A three-helix minibinder against a CarD-like domain

The target was a CarD-like/TRCF RNA polymerase-interacting domain-containing protein from an unclassified member of the Lachnospiraceae; the sequence used may represent a single domain.

Target sequence: MFQKKDIIYSETIGVCVVDDIVKLADNKKDTYQYYLLRSVAERKKKAYIPVENHTVQLRRLMTLQEAVAVQKEPDYEKKDTLVKGEVQYVIENSKNGERLTENNKMIVQNS

The site combined strand residues, among them Leu24, Tyr32, Tyr34 and Lys46 to Pro50, with loop residues including Asp26, Lys45, Thr55 and Val56. A 75-residue binder faced it with its first two helices and the loop between them.

Starting binder: SREEVRKEVKEISPEAHKLAQYMVNKPEAEKLFFQALDLIQQINANIDSMSEEELQKNLSRLRKILEEFIKAIQQ

Predicted starting complex, target first:
């Protein structure tokens, strides 16, 4: 289960932040929890993904080592645009983790 | 009947919630989804106080909104 402020990958919007976990109710008894996901690349782009039984694939980001390996594959240019965006994000954020004061005031993740 | 309306809303709702994941970057679909949810809430809140005629009318509206929602997420 993902938490608010996690940065994850969605197969439909790519790299996104968990802006919120919300309840949408049919009545007082029957509620549905949703991840409210927001694309890091396109801030207007949001998704409501049910926390349980979602068919849209959600996962943690690839590691830096994985991103570098994917970028070196001979068919990289033909990869899904969202996956290429993830690779770029992971590489850029590893650099930003060493430069805490630059463009982004977000908490630096050290792993 | 009142029970038939209650049953149909209970069958419709999980499917509508599951489909919400496909309304990414589709403002019309998002609008329709929340209209459908509002109507589900309205039917549920008034299931015992509305006339059966009004319940059937609202159920018909719900079906129509959901048909439009499904079309909107397919665009």
């Amino acid at each position: 289960m993902f938490q608010k402020k996690d940065i994850i990958y969605s197969e439909t919007i790519g790299v996104c932040v968990v802006d919120d976990i919300v309840k949408l109710a049919d009545n007082k008894k029957d509620t549905y929890q949703y991840y409210l996901l927001r694309s890091v690349a396109e801030r207007k782009k949001k998704a409501y993904i049910p926390v349980e039984n979602h068919t849209v694939q959600l996962r943690r980001l690839m590691t830096l080592q994985e991103a570098v390996a994917v970028q070196k594959e001979p068919d990289y240019e033909k990869k899904d645009t969202l996956v290429k965006g993830e690779v770029q994000y992971v590489i850029e954020n590893s650099k930003n983790g060493e430069r805490l004061t630059e463009n982004n005031k977000m908490i630096v993740q050290n792993s | 009947s009142r029970e038939e309306v209650r049953k149909e809303v209970k069958e419709i709702s999980p499917e509508a919630h599951k489909l919400a994941q496909y309304m990414v970057n589709k403002p019309e679909a998002e609008k329709l989804f929340f209209q459908a949810l509002d109507l589900i809430q309205q039917i549920n809140a008034n299931i015992d106080s509305m006339s059966e005629e009004e319940l059937q009318k609202n159920l018909s509206r719900l079906r129509k909104i959901l048909e439009e929602f499904i079309k909107a997420i397919q665009q």

All structures and binding effects described here were inferred by computation, and none was observed experimentally. Substitutions refer to the binder, and each variant was compared with its parent, the best design up to that point.

(1) The p.Gln21Ala variant, set against the parent, was predicted to be a far weaker binder. Gln21, in the binder's loop, had rested against target Ile49 and Val56 and formed hydrogen bonds with the backbone of target Thr55 and Val56. Alanine has neither the reach nor the amide for these interactions, which probably explains why the variant could not be placed reliably on the target.

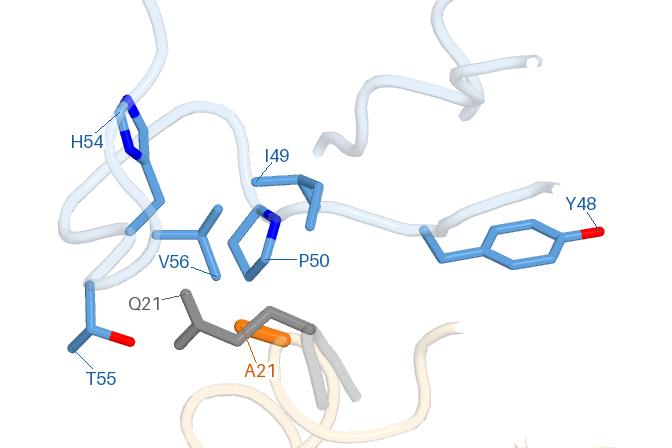
The p.Gln21Ala substitution near target Ile49, Thr55 and Val56, with the old side chain in gray, the new one in orange and target residues in blue. Here and below, any dashes link polar atoms that lie close in one sampled model; the text goes by what most predictions agree on, which may be fewer bonds.

(2) The predicted change in binding for p.Asn44Asp was a large decrease. Asn44, in helix 2, had formed a hydrogen bond with the backbone of target Asp26, and the variant had no dependable binding mode. Aspartate is similar in shape but lacks the amide's hydrogen-bond donor and brings a negative charge toward an acidic residue; either difference could have been responsible.

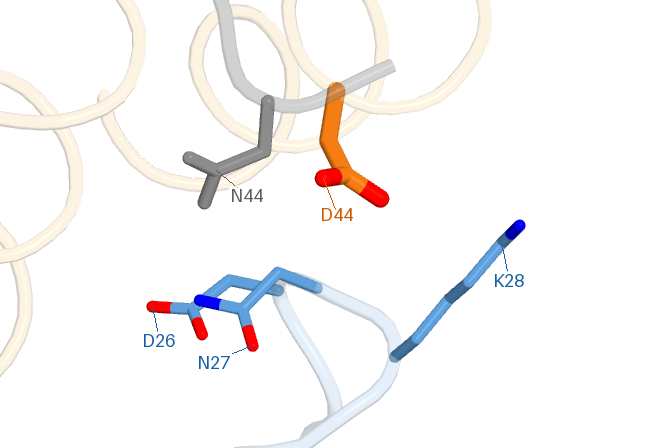
The p.Asn44Asp substitution near target Asp26, Asn27 and Lys28.

(3) With p.Gln21Trp, predicted binding weakened sharply, and the binder's position became uncertain. The bulky, rigid indole probably could not reproduce the glutamine's hydrogen bonds to the backbone of target Thr55 and Val56. Together with the alanine result, this suggested that the position depended on a particular shape and polarity, which extra hydrophobic surface could not replace.

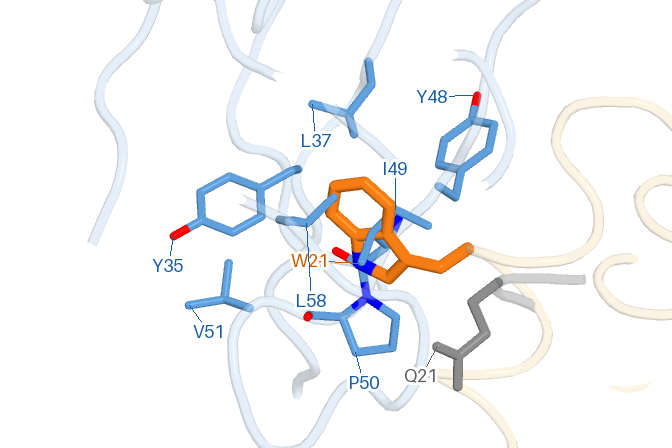
The p.Gln21Trp variant laid onto the parent's pose, near target Tyr48, Ile49 and Pro50.

(4) The variant carrying p.Ser13Arg and p.Phe34Tyr was expected to bind far more weakly than the parent. Ser13, in helix 1, had made a hydrogen bond to target Asp26, while Phe34, in helix 2, had lain against target Leu24 and Tyr48. No trustworthy complex emerged. Arginine may have been too long for the serine's place, or the tyrosine hydroxyl unwelcome in a hydrophobic contact; the effects were not separated.

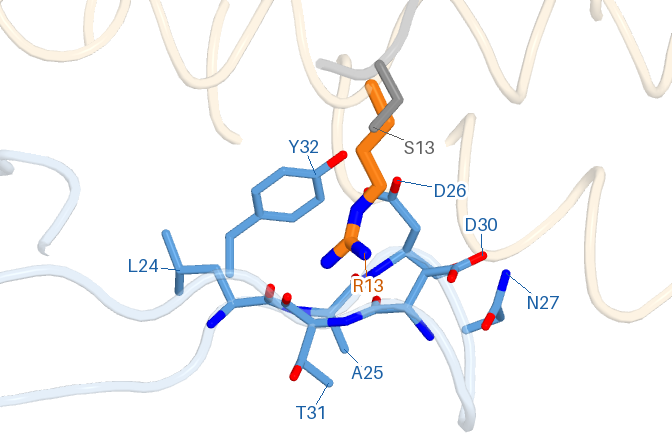
The p.Ser13Arg substitution laid onto the parent's pose, near target Asp26, Asp30 and Tyr32.

(5) For p.Lys18Thr, p.Glu30Leu and p.Leu37Phe together, the computed change in binding was a large decrease. In the parent, Lys18 of helix 1 had only grazed target Thr55, whereas in helix 2 Glu30 had formed a salt bridge with target Lys46 and Leu37 had met target Leu24. Leucine cannot form that ion pair, and phenylalanine needs more room than leucine, but without a reliable model of the complex no single cause could be assigned.

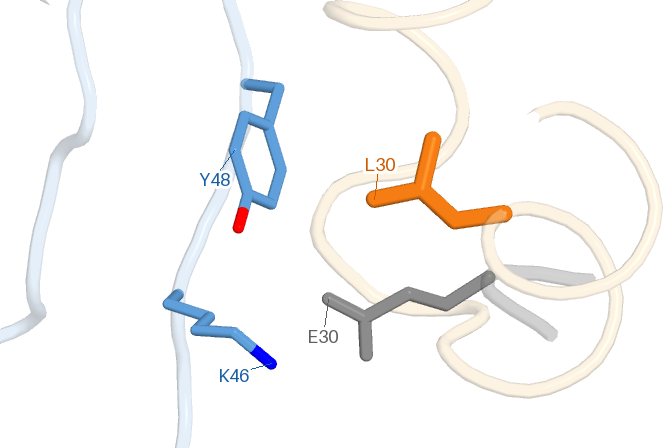
The p.Glu30Leu substitution laid onto the parent's pose, near target Lys46 and Tyr48.

(6) With p.Pro14Lys and p.Asp38Glu, predicted binding improved. Position 14, in helix 1, only brushed target Tyr32 before and after, and position 38, in helix 2, had no persistent target contact in either form, so the contacts did not explain the gain. Lysine and glutamate generally suit helices better than proline and aspartate, which may have steadied the binder. Both substitutions were carried forward in the new parent.

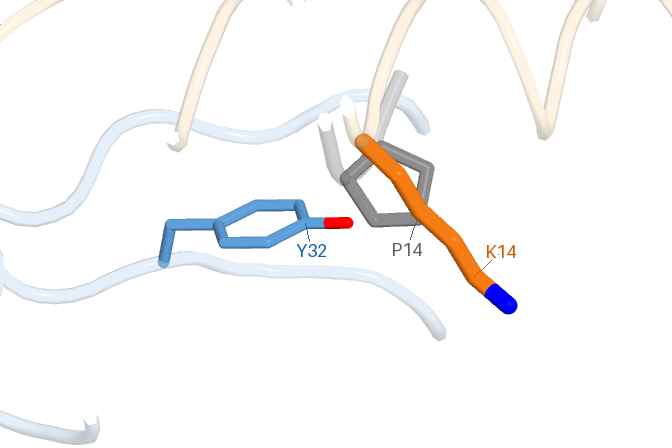
The p.Pro14Lys substitution near target Tyr32.

(7) The variant combining p.Ala20Pro, p.Glu30Asp and p.Phe34Leu was modelled as a much weaker binder than the parent, with no well-defined placement. Ala20, in helix 1, had sat against target Tyr34, and proline there could have distorted the helix. The other substitutions shortened the binder's acidic partner for target Lys46 and removed its aromatic ring from target Leu24 and Tyr48. Any of the three might have contributed.

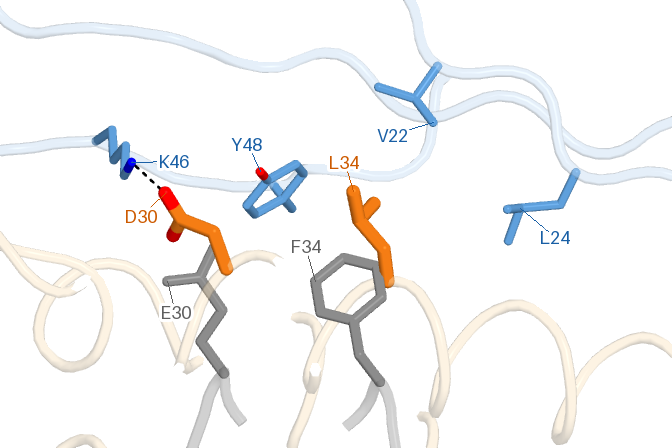
The p.Phe34Leu and p.Glu30Asp substitutions near target Leu24, Lys46 and Tyr48.

(8) The predicted change for p.Glu30Asp with p.Asn44Gly was a decrease in binding. Binder Asp30 kept the negative charge but lost the salt bridge to target Lys46, apparently for lack of reach, and made only a glancing contact with target Tyr48. Binder Gly44 gave up the hydrogen bond to the backbone of target Asp26. Helix 2 thus lost two polar attachments, whose separate worth remained unknown.

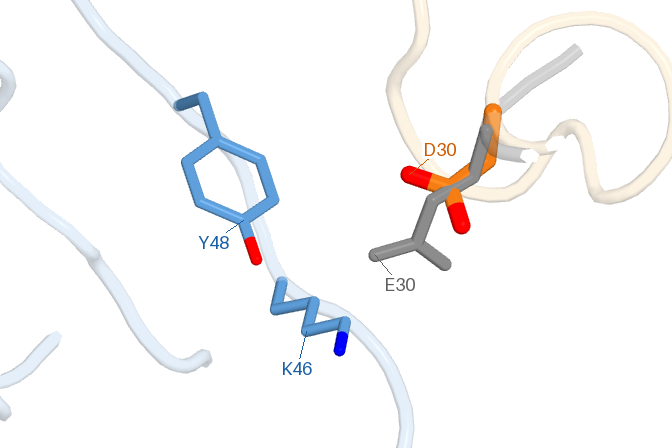
The p.Glu30Asp substitution near target Lys46 and Tyr48.

(9) With p.Gln21Arg and p.Tyr22Met, modelled binding weakened greatly. Binder Arg21 still touched target Thr55 and Val56 and made a hydrogen bond to Thr55, but it lost the glutamine's bonds to their backbone and its packing against target Ile49 and Pro50. Met22, also in the loop, lost the tyrosine's faint contact with target Thr55 and Val56. Elsewhere, binder His17 lost its backbone hydrogen bond with target Tyr34, and binder Val24 left target Lys45. The result was consistent with a need for glutamine at 21, although Met22 may have contributed.

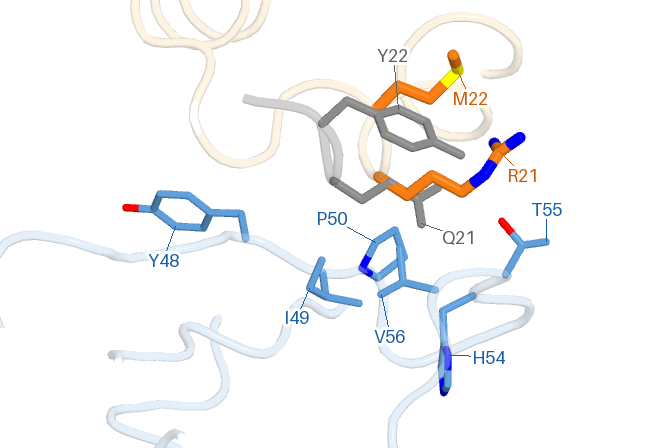
The p.Gln21Arg and p.Tyr22Met substitutions near target Ile49, Pro50, Thr55 and Val56.

(10) The p.Tyr22Ile and p.Asn25Asp variant was predicted to be a weaker binder than the parent. In the binder's loop, Ile22 lost the light contact with target Thr55 and Val56, while Asp25 stayed against target Lys45 and added a main-chain hydrogen bond with target Lys46. Binder Glu30 and Gln41 gained packing against target Tyr48 and Ala25, respectively. Binder Gln21 gained a hydrogen bond to target Thr55 but no longer rested on Ile49 or Val56, a loss that may have outweighed the additions.

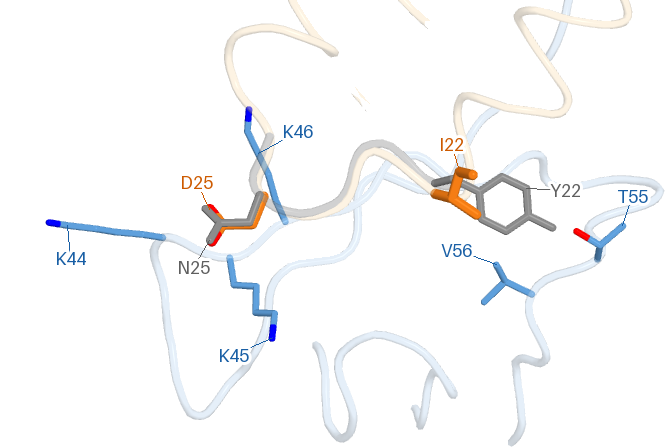
The p.Asn25Asp and p.Tyr22Ile substitutions near target Lys45, Lys46, Thr55 and Val56.

(11) For p.Lys10Trp, p.Glu30Leu and p.Asn44His, the expected change in binding was a large decrease. Trp10, in helix 1, only skimmed target Asp30, as the lysine had. Binder Leu30 traded the salt bridge with target Lys46 for packing against Tyr48, and binder His44 traded the hydrogen bond to the backbone of target Asp26 for contact with Asn27. Binder Gln21 also lost touch with target Ile49. The new packing appeared to be poor compensation for the polar interactions.

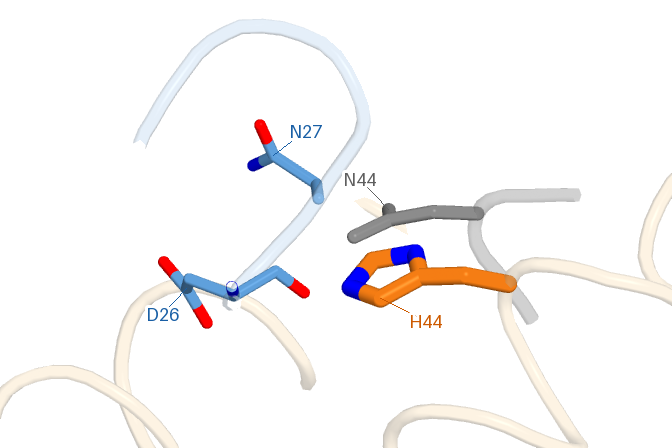
The p.Asn44His substitution near target Asp26 and Asn27.

(12) With p.Glu11Ala, predicted binding held steady. Neither residue at this helix 1 position made lasting contact with the target, and both suit a helix, which probably accounted for the tolerance. The parent was retained.

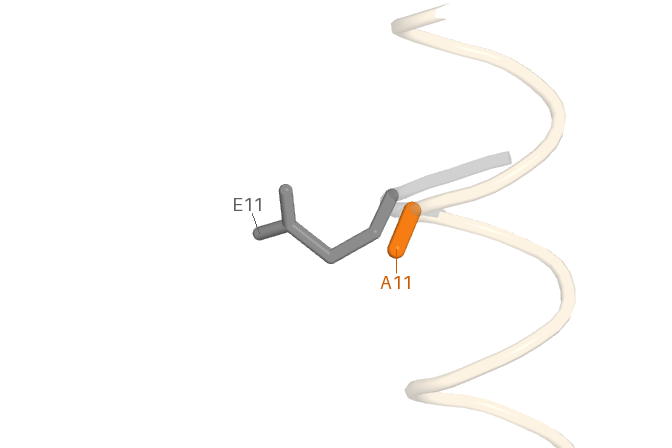
The p.Glu11Ala substitution, with no target residue close enough to be drawn.

(13) The p.Leu37Arg variant was computed to bind more weakly than the parent. In this parent, Leu37 lay only lightly against target Leu24 and Asp26. Arginine packed against Leu24, made a hydrogen bond to the backbone of target Ala25 and formed a salt bridge with Asp26. Binder His17 also gained contact with target Leu24, and binder Gln21 a main-chain hydrogen bond with target Tyr48. These gains did not explain the outcome; the cost of stripping water from a charged group beside a hydrophobic patch may have exceeded them.

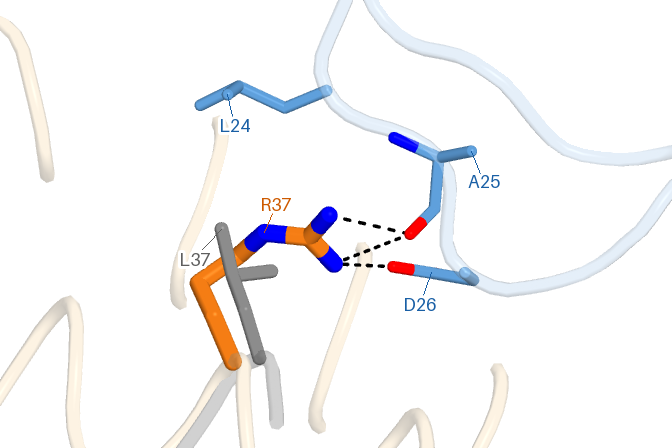
The p.Leu37Arg substitution near target Leu24, Ala25 and Asp26.

(14) The predicted change for p.Phe34Asn with p.Ile40Ala was a large decrease in binding, and the complex could not be modelled with confidence. Both helix 2 side chains became smaller: Phe34 had covered target Leu24 and Tyr48, and Ile40 had rested against target Asp26. Every variant that replaced Phe34 had fared badly, suggesting that its nonpolar ring mattered, although it was never changed alone.

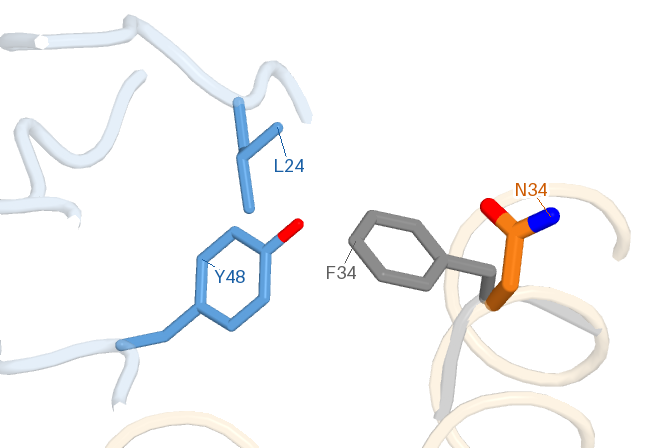
The p.Phe34Asn substitution laid onto the parent's pose, near target Leu24 and Tyr48.

(15) With p.Ala20Lys, p.Phe33Leu and p.Gln41Arg, predicted binding fell steeply, and no credible arrangement was found. Lysine put a long, charged chain where binder Ala20 had fitted against target Tyr34. In helix 2, leucine removed a ring that had met target Leu24, and arginine replaced an amide that had bonded to the backbone of target Ala25 and lain against Asp26. Crowding or lost packing was plausible, but no substitution could be singled out.

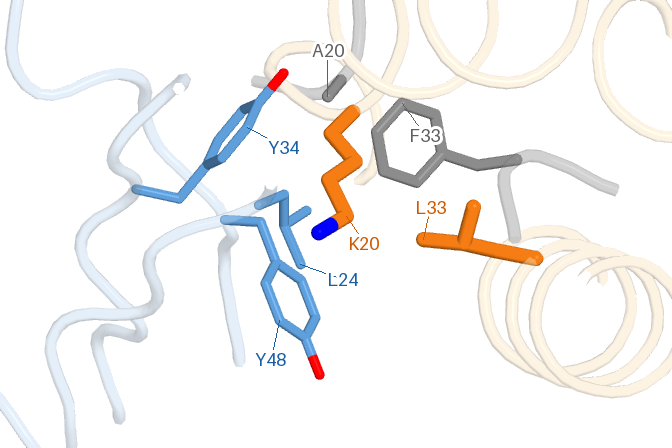
The p.Ala20Lys and p.Phe33Leu substitutions near target Leu24, Tyr34 and Tyr48.

(16) The p.Ile40Thr variant, set against the parent, was predicted to be a stronger binder. Threonine kept the isoleucine's packing against target Asp26, and no new hydrogen bond appeared to explain the gain. A smaller, more polar side chain that remained branched may simply have been a better neighbor for a carboxylate. This variant became the parent.

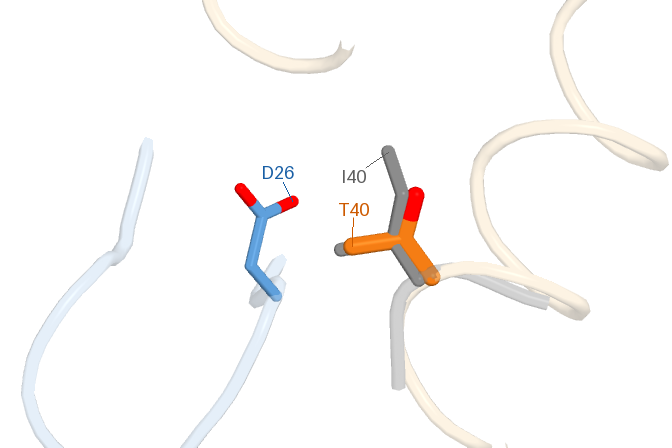
The p.Ile40Thr substitution near target Asp26.

(17) For p.Val24Ala, p.Asn25Gly and p.Ile73Leu, the computed change in binding was an increase. In the binder's loop, Ala24 kept the valine's contact with target Ala47 but lost those with Ile13 and Lys45. Gly25 only grazed target Lys45 and Lys46, where asparagine had rested on Lys45. Position 73, in helix 3, stayed clear of the target. The reduced contacts did not account for the gain, though smaller residues may have eased strain in the loop. All three substitutions were kept.

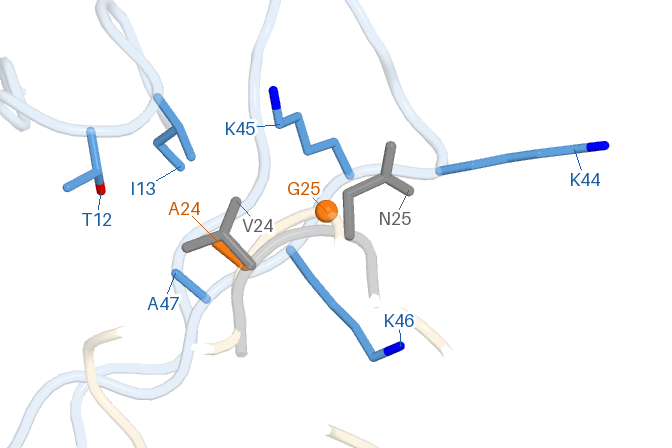
The p.Val24Ala and p.Asn25Gly substitutions near target Ile13, Lys45, Lys46 and Ala47.

Variant 17 was the best design overall and was predicted to bind far better than the starting binder, with a confidently modelled interface. It carried p.Pro14Lys, p.Val24Ala, p.Asn25Gly, p.Asp38Glu, p.Ile40Thr and p.Ile73Leu.

Final binder: SREEVRKEVKEISKEAHKLAQYMAGKPEAEKLFFQALELTQQINANIDSMSEEELQKNLSRLRKILEEFIKALQQ

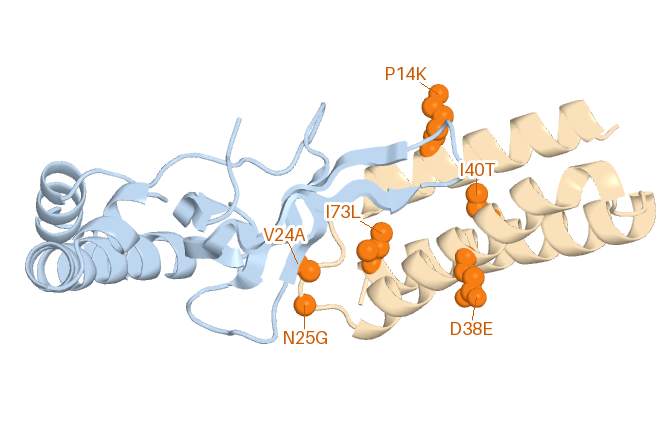
The final complex, with the target in pale blue, the binder in pale orange and side chains that differ from the start as orange spheres.

The predictions favored neutral amides at two binder positions: Gln21, fitted against target Ile49, Pro50, Thr55 and Val56 with hydrogen bonds to the backbone of the last two, and Asn44, bonded to the backbone of target Asp26. Single substitutions supported both. Around target Asp26 they also favored threonine over isoleucine at 40, alongside the retained Ser13, His17 and Gln41. His17, which was never varied, also engaged target Tyr32 and Tyr34.

The favored hydrophobic face consisted of binder Phe33, Phe34, Leu37 and Met23 over target Leu24 and Tyr48, with a small Ala20 against target Tyr34. Binder Glu30 had the length to reach target Lys46, and binder Lys10 paired with target Asp30 in the final model. Small residues at binder positions 24 and 25 were compatible with improvement. Apart from Leu37, the support for these choices came from combined substitutions or from contacts alone.

The predictions disfavored replacing Gln21, introducing an acid at 44 and placing arginine at 37. Less directly, they argued against shortening or neutralizing Glu30 and altering Ala20 or Phe34. Additional contacts did not in themselves bring better predicted binding; the improved designs all preserved the principal anchors and changed the residues around them.